A nanobody against archaeal ribosomal protein uS8

This site on the archaeal small ribosomal subunit protein uS8 posed a mixed chemical problem. Aromatic rings and prolines lay among charged side chains and exposed backbone, so a binder had to cover nonpolar surface without leaving buried polar groups unpaired.

Target: MQHDTLSDALSSINNAARQGKTHAMISPTSDLVKNVLIQLQQLGYIGVFELVEDGQGGKFKVEVKPQINECQPIKPNFAVGNDEFEKWAKRYLPAQGFGEILVTTSQGVMTHSKARKEDVGGKLLGYVY

Starting nanobody: QVQLVESGGGLVQPGGSLRLSCAASGSISSRASMGWYRQAPGKQRELVAHILRKGGTKYADSVKGRFTISRDNAKNTVYLQMNSLKPEDTAVYYCNEHLPPYLSSSGEYIEGYDSWGQGTQVTVSS

Structure prediction before any mutation:
């Protein structure tokens, strides 16, 4: 049984997109999940998301956009250096220039493209395209 | 994974057209993406065009406006229409199926794969 909150969140978004739904409900919430949702929003894969109070820490209601082909966790969360992103992109993304890998770094959650530009490494969280 | 067989290559004059086909021996995974790559003598294999399950496409800058990738899911076939061919398009063209590792609905982590065809020669010569 999986106990990874972020993996569950990414899977919920992916399932909603595959089913043609307009929204996904994500619980429990966390700062890591929120920061990943911000990245997905900035990339245009999700729309607005809001905290919906439920007396138990809330849920994120996330507008899911039809552009999502895949939104998946990466397991395990491999530690990668700032010079290793190309090999991981080749593994997880369809082709050069498609999609992004989400990375948690010392400077926060960002895309692999930004992490490469900032010359930082981190841990792989998931991919989207 | 399936076996991929390319066809449609040949010798053509500059400005001519060819249509490449890539037939799969079985059903292509609904999660897989398909692409065409090429390799000229002495060069690295490079992406030509790629098509996602939902129809999104990407092209190398050198072929934009001249090449079109499409897929026919009923025939398990991917096509590359090549127009306005140039001598620099001369290469062996390879079909690719790419399935990234993913988490299944049952929670099982499925390892991905790449499948490649044997290639078809395209020669553009005056």
């Amino acid at each position: 049984m999986q106990h990874d909150t972020l993996s569950d969140a990414l899977s919920s978004i992916n399932n909603a997109a595959r089913q043609g739904k307009t929204h996904a409900m994500i619980s429990p919430t966390s700062d890591l999940v929120k920061n990943v949702l911000i990245q997905l929003q900035q990339l245009g894969y999700i729309g607005v998301f809001e905290l919906v109070e439920d007396g138990q820490g809330g849920k994120f209601k996330v507008e899911v956009k039809p552009q999502i082909n895949e939104c998946q966790p990466i397991k395990p969360n491999f530690a990668v250096g700032n010079d290793e992103f190309e090999k991981w992109a080749k593994r997880y993304l369809p082709a050069q220039g498609f999609g992004e890998i989400l990375v948690t770094t010392s400077q926060g959650v960002m895309t692999h493209s930004k992490a490469r530009k900032e010359d930082v490494g981190g841990k792989l969280l998931g991919y989207v395209y | 994974q399936v076996q991929l067989v390319e066809s449609g290559g040949g010798l053509v004059q500059p400005g001519g057209s060819l249509r490449l086909s890539c037939a799969a021996s079985g059903s292509i995974s609904s999660r897989a993406s398909m692409g065409w790559y090429r390799q000229a003598p002495g060069k690295q294999r490079e992406l030509v065009a790629h098509i996602l399950r939902k129809g999104g496409t990407k092209y190398a800058d050198s072929v934009k406006g001249r090449f079109t990738i499409s897929r026919d899911n009923a025939k398990n076939t991917v096509y590359l229409q090549m127009n306005s061919l140039k001598p620099e398009d001369t290469a062996v063209y390879y079909c690719n199926e790419h399935l990234p590792p993913y988490l299944s609905s049952s929670g099982e982590y499925i390892e991905g794969y790449d499948s490649w065809g044997q290639g078809t020669q395209v020669t553009v010569s005056s």

Numbering runs sequentially along each chain, not by an antibody scheme, and all edits were to the binder. Every structure and binding outcome here was computed, and none was measured.

1. The mutant S33L/S104D was predicted to be strongly destabilizing for binding. In the starting design, S33 in CDR1 only grazed the target's P94, and S104 in CDR3 had no steady partner. The mutant gave no reliable pose, so contacts could not explain the loss. The starting design stayed.

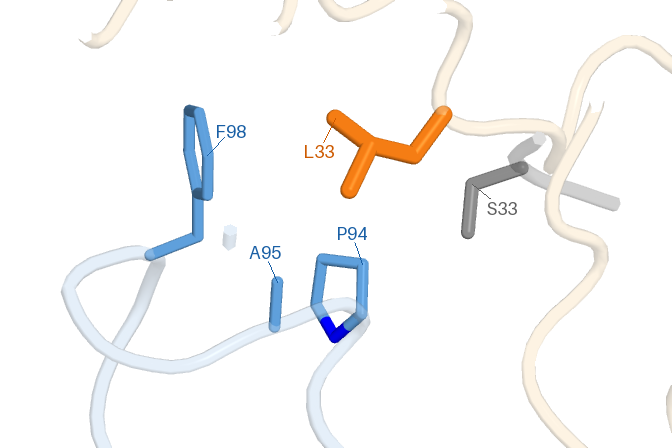
S33L near the target's P94, A95 and F98, with the old side chain gray, the new one orange and target residues blue. The close-ups each come from a single predicted structure, whose polar contacts are dashed; the discussion ignores those that don't recur across predictions.

2. S33L/P101L strengthened predicted binding and became the best design so far. L33 packed on the target's P94 and F98, a nonpolar patch suited to leucine. In CDR3, L101 kept proline's packing on the target's R91 and Y92 but lost its backbone hydrogen bond to Y127. Framework L47 also left the target's A95. Since S33L had just failed with another partner, its value probably depended on context.

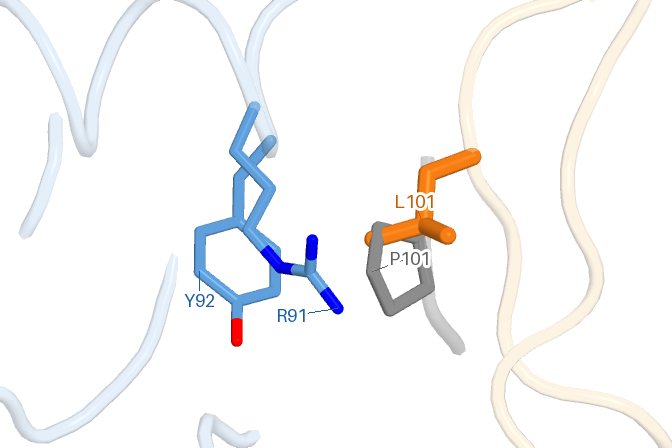
P101L beside the target's R91 and Y92.

3. With the best design so far as the baseline, R31F/L101P sharply lowered predicted affinity. It removed the salt bridge from R31 in CDR1 to the target's E70 and undid the leucine at 101. No dependable pose emerged. Like the first mutant, this one paired L33 with P101, possibly a poor combination, though the phenylalanine could also have been responsible.

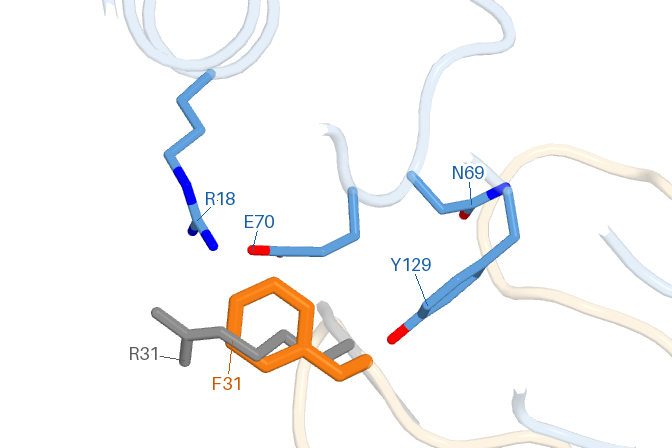
R31F near the target's R18, N69, E70 and Y129.

4. Computed against the best design so far, L33F/Y102E was strongly negative for binding. L33 had rested on the target's P94 and F98, while Y102 in CDR3 only brushed its Y127. A ring might have crowded the first spot, or a carboxylate been unwelcome at the second, but the pose was too uncertain to tell.

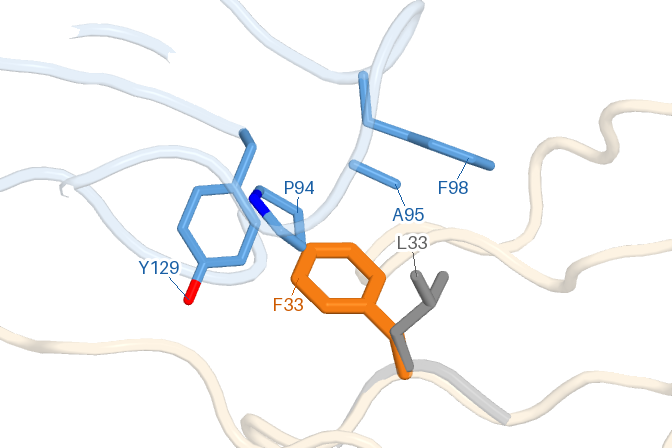
L33F laid onto the earlier design's pose, with the target's P94, A95, F98 and Y129.

5. Once L103R/Y109L was made in CDR3, the modelled interaction was badly undermined. L103 had packed on the target's Q72 and P73, whereas arginine merely skimmed K75. Y109 had hydrogen-bonded to the target's backbone at P73 and K75 and packed on Y92. Leucine, having no hydroxyl, lost those bonds and scarcely reached Y92. The binder's R31 also lost its salt bridge.

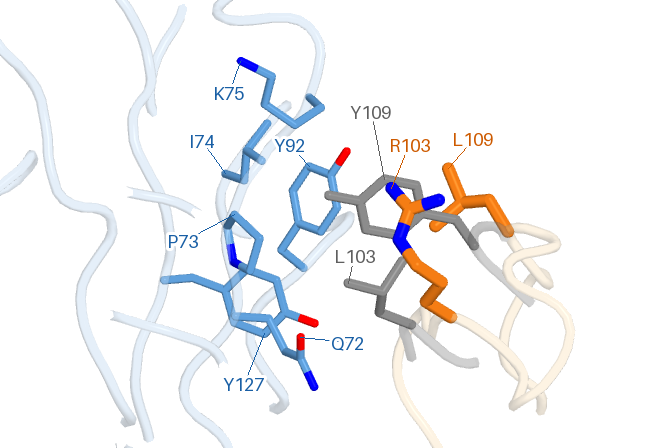
L103R/Y109L among the target's Q72, P73, K75 and Y92.

6. The mutant L33Y/L101A was predicted to be destabilizing for binding, though less severely. Y33 kept the target's P94 but traded F98 for Y129. A101 still met the target's R91 and Y92 and added a backbone hydrogen bond to R91, while the binder's S30 lost its bond to the target's R18. The two leucines probably filled their spaces better.

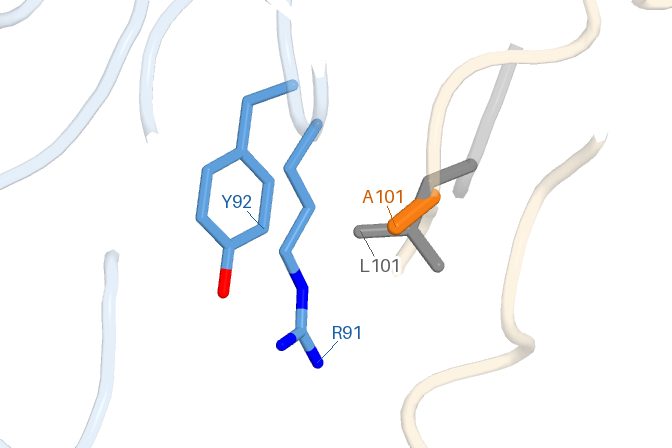
L101A beside the target's R91 and Y92.

7. G56T/L103Y greatly weakened predicted binding. T56 in CDR2 packed on the target's F98, which glycine had hardly reached, and Y103 retained the target's Q72 and P73. The binder's K54 exchanged a hydrogen bond to the target's A17 backbone for one to P66. These contacts did not explain the drop, although replacing glycine can strain a loop.

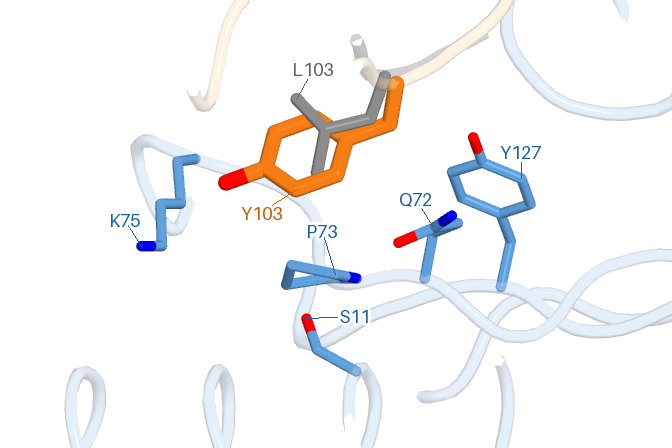
L103Y near the target's Q72, P73, K75 and Y127.

8. Relative to the best design so far, L101I/Y109R sharply lowered predicted affinity. I101 still packed on the target's R91 and Y92. R109, however, gave up tyrosine's hydrogen bonds and packing and put a positive charge near the target's R91, while the binder's L103 slipped off Q72. Position 109 seemed the likelier culprit, though neither edit was tested alone.

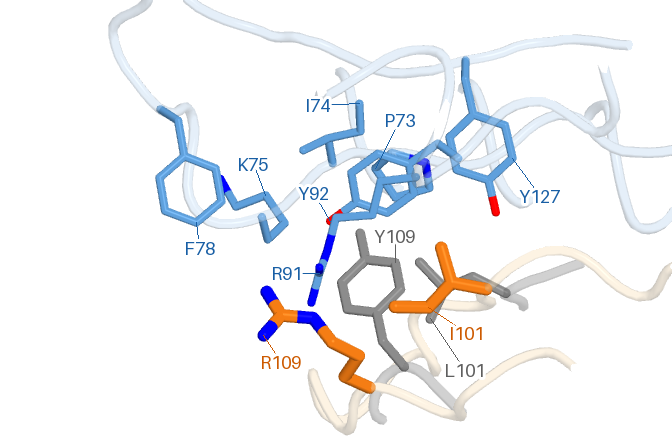
L101I/Y109R among the target's P73, K75, R91 and Y92.

9. The computed outcome for T57A/S104D was positive for binding, and it became the best design so far. T57 in CDR2 had only grazed the target's F98, and neither new residue made steady contact. The binder's L52 gained packing on the target's P94, but R31 lost its salt bridge and K54 its bond to the target's A17. Any benefit was presumably indirect. Evidently D104, present in the first mutant, could be tolerated.

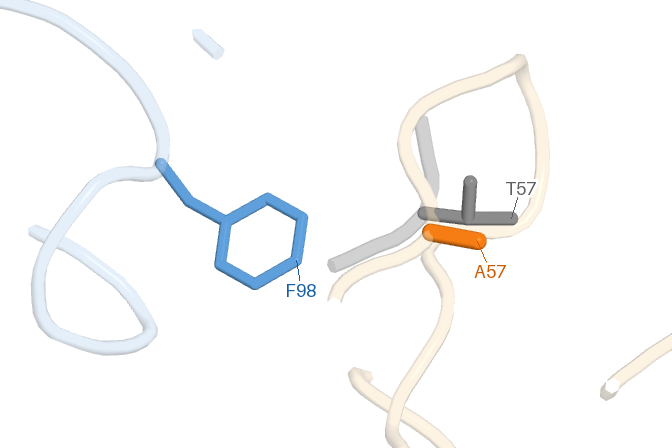
T57A near the target's F98.

10. Once S30R/R31L was made, the modelled interaction was strengthened, and both edits were carried forward. S30 in CDR1 had by then only brushed the target's R18 and N69. R30 formed a salt bridge with the target's E70, hydrogen-bonded to its N69 backbone and packed on R18 despite their like charges. L31 kept the packing on E70 without a charge near R18. Moving the arginine one position apparently gave it better partners.

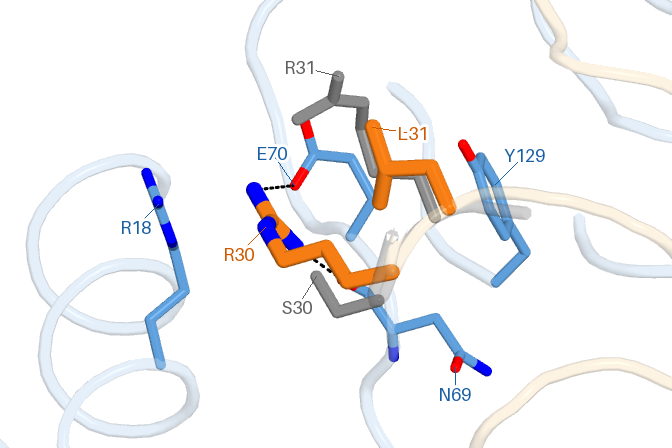
S30R/R31L near the target's R18, N69, E70 and Y129.

11. The mutant L31A/L52T was predicted to be strongly destabilizing for binding. L31 had leaned on the target's E70, and L52 in CDR2 had spanned its N69, P94, F98 and Y129. No trustworthy pose remained. Shortening both side chains plausibly removed too much packing.

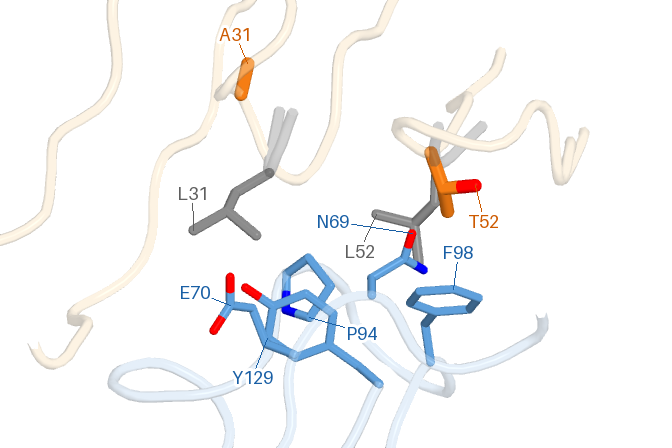
L31A/L52T among the target's N69, E70, P94, F98 and Y129.

12. K58L/H98F greatly weakened predicted binding. L58 in CDR2 kept lysine's contact with the target's F98 and added G97. At binder position 98 in CDR3, phenylalanine still packed on the target's P94 but could not make histidine's hydrogen bond to that backbone. The binder's L52 also lost the target's Y129. Extra nonpolar surface seemingly did not repay these losses.

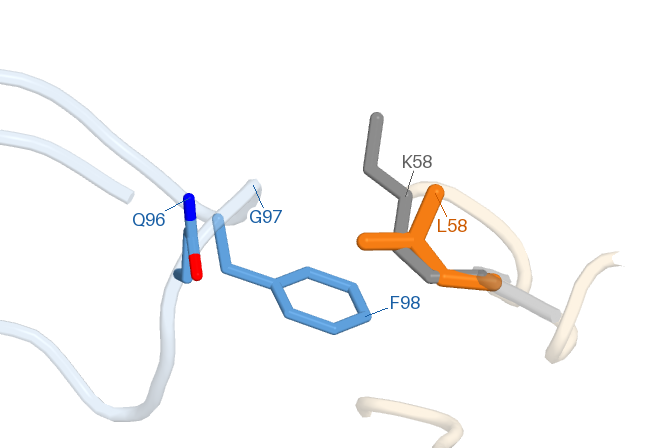
K58L beside the target's Q96, G97 and F98.

13. Against the best design so far, L52K/L101Q sharply lowered predicted affinity. Both leucines had lain on the target's rings, L52 against P94, F98 and Y129, and L101 against Y92. Burying charged or polar groups there would be costly, but without a reliable pose that remained an inference.

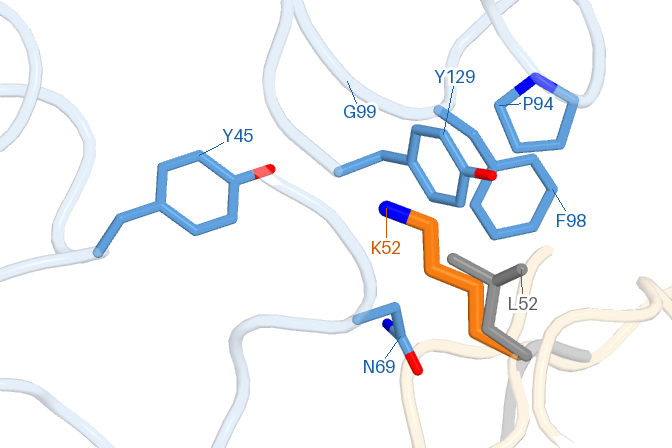
L52K laid onto the earlier design's pose, with the target's N69, P94, F98 and Y129.

14. The computed outcome for L31Y/P100F was strongly negative for binding. L31 had packed on the target's E70, and P100 in CDR3 on its P94. The mutant could not be placed with confidence. The added bulk may not have fitted, and losing proline may have loosened the loop.

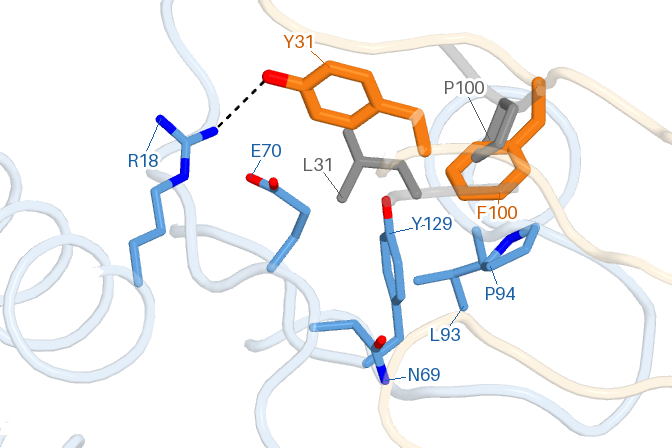
L31Y/P100F near the target's R18, E70, P94 and Y129.

15. Once L31I/L101A was made, the modelled interaction was badly undermined. I31 kept the target's E70 and added Y129, but A101 held only R91, losing Y92. The binder's Y109 also lost its hydrogen bond to the target's K75 backbone. A weakened CDR3 grip was a plausible cause, though the isoleucine could have contributed.

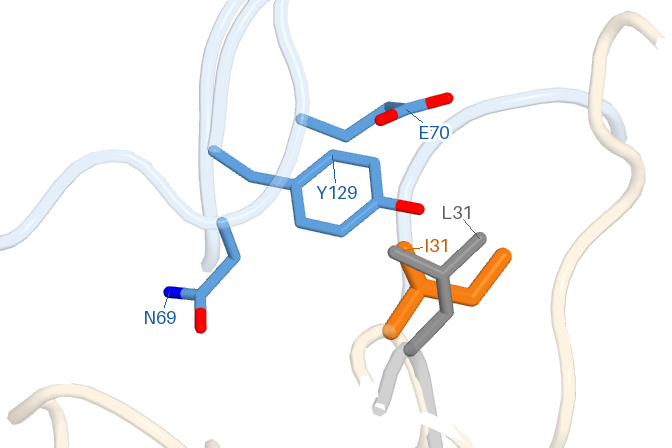
L31I near the target's N69, E70 and Y129.

The best design overall was the tenth mutant, carrying S30R/R31L/S33L/T57A/P101L/S104D. It was predicted to bind far better than the start, with a confidently modelled interface.

Final nanobody: QVQLVESGGGLVQPGGSLRLSCAASGSISRLALMGWYRQAPGKQRELVAHILRKGGAKYADSVKGRFTISRDNAKNTVYLQMNSLKPEDTAVYYCNEHLPLYLDSSGEYIEGYDSWGQGTQVTVSS

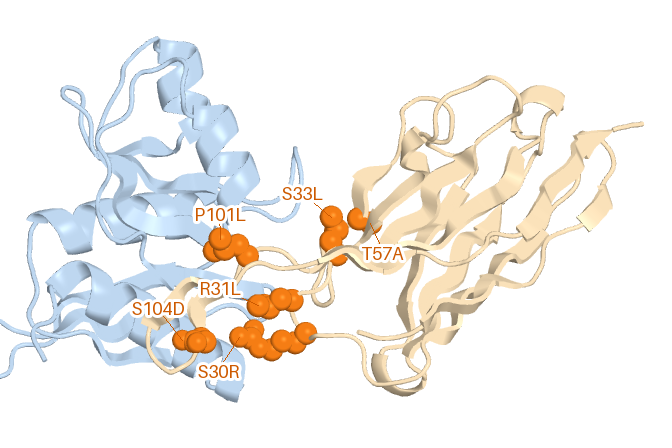
The final complex, with the target pale blue, the binder pale orange and side chains that differ from the start as orange spheres.

Because edits came in pairs, preferences at single positions remained inferences. The predictions favored medium-sized aliphatic side chains: binder L33 and L52 on the target's P94 and F98, L101 on R91 and Y92, L31 on E70 and L103 on Q72. Binder P100 and H50 added packing on the target's P94 and F98, respectively. Around these, the favored design placed polar anchors, with R30 and E111 pairing with the target's E70 and R91, and K54, H98 and Y109 hydrogen-bonding to its backbone. The predictions disfavored mutants that put aromatics at binder positions 31, 33, 100 or 103, shortened or added polarity at 52 or 101, or removed the hydrogen-bonding groups at 98 or 109.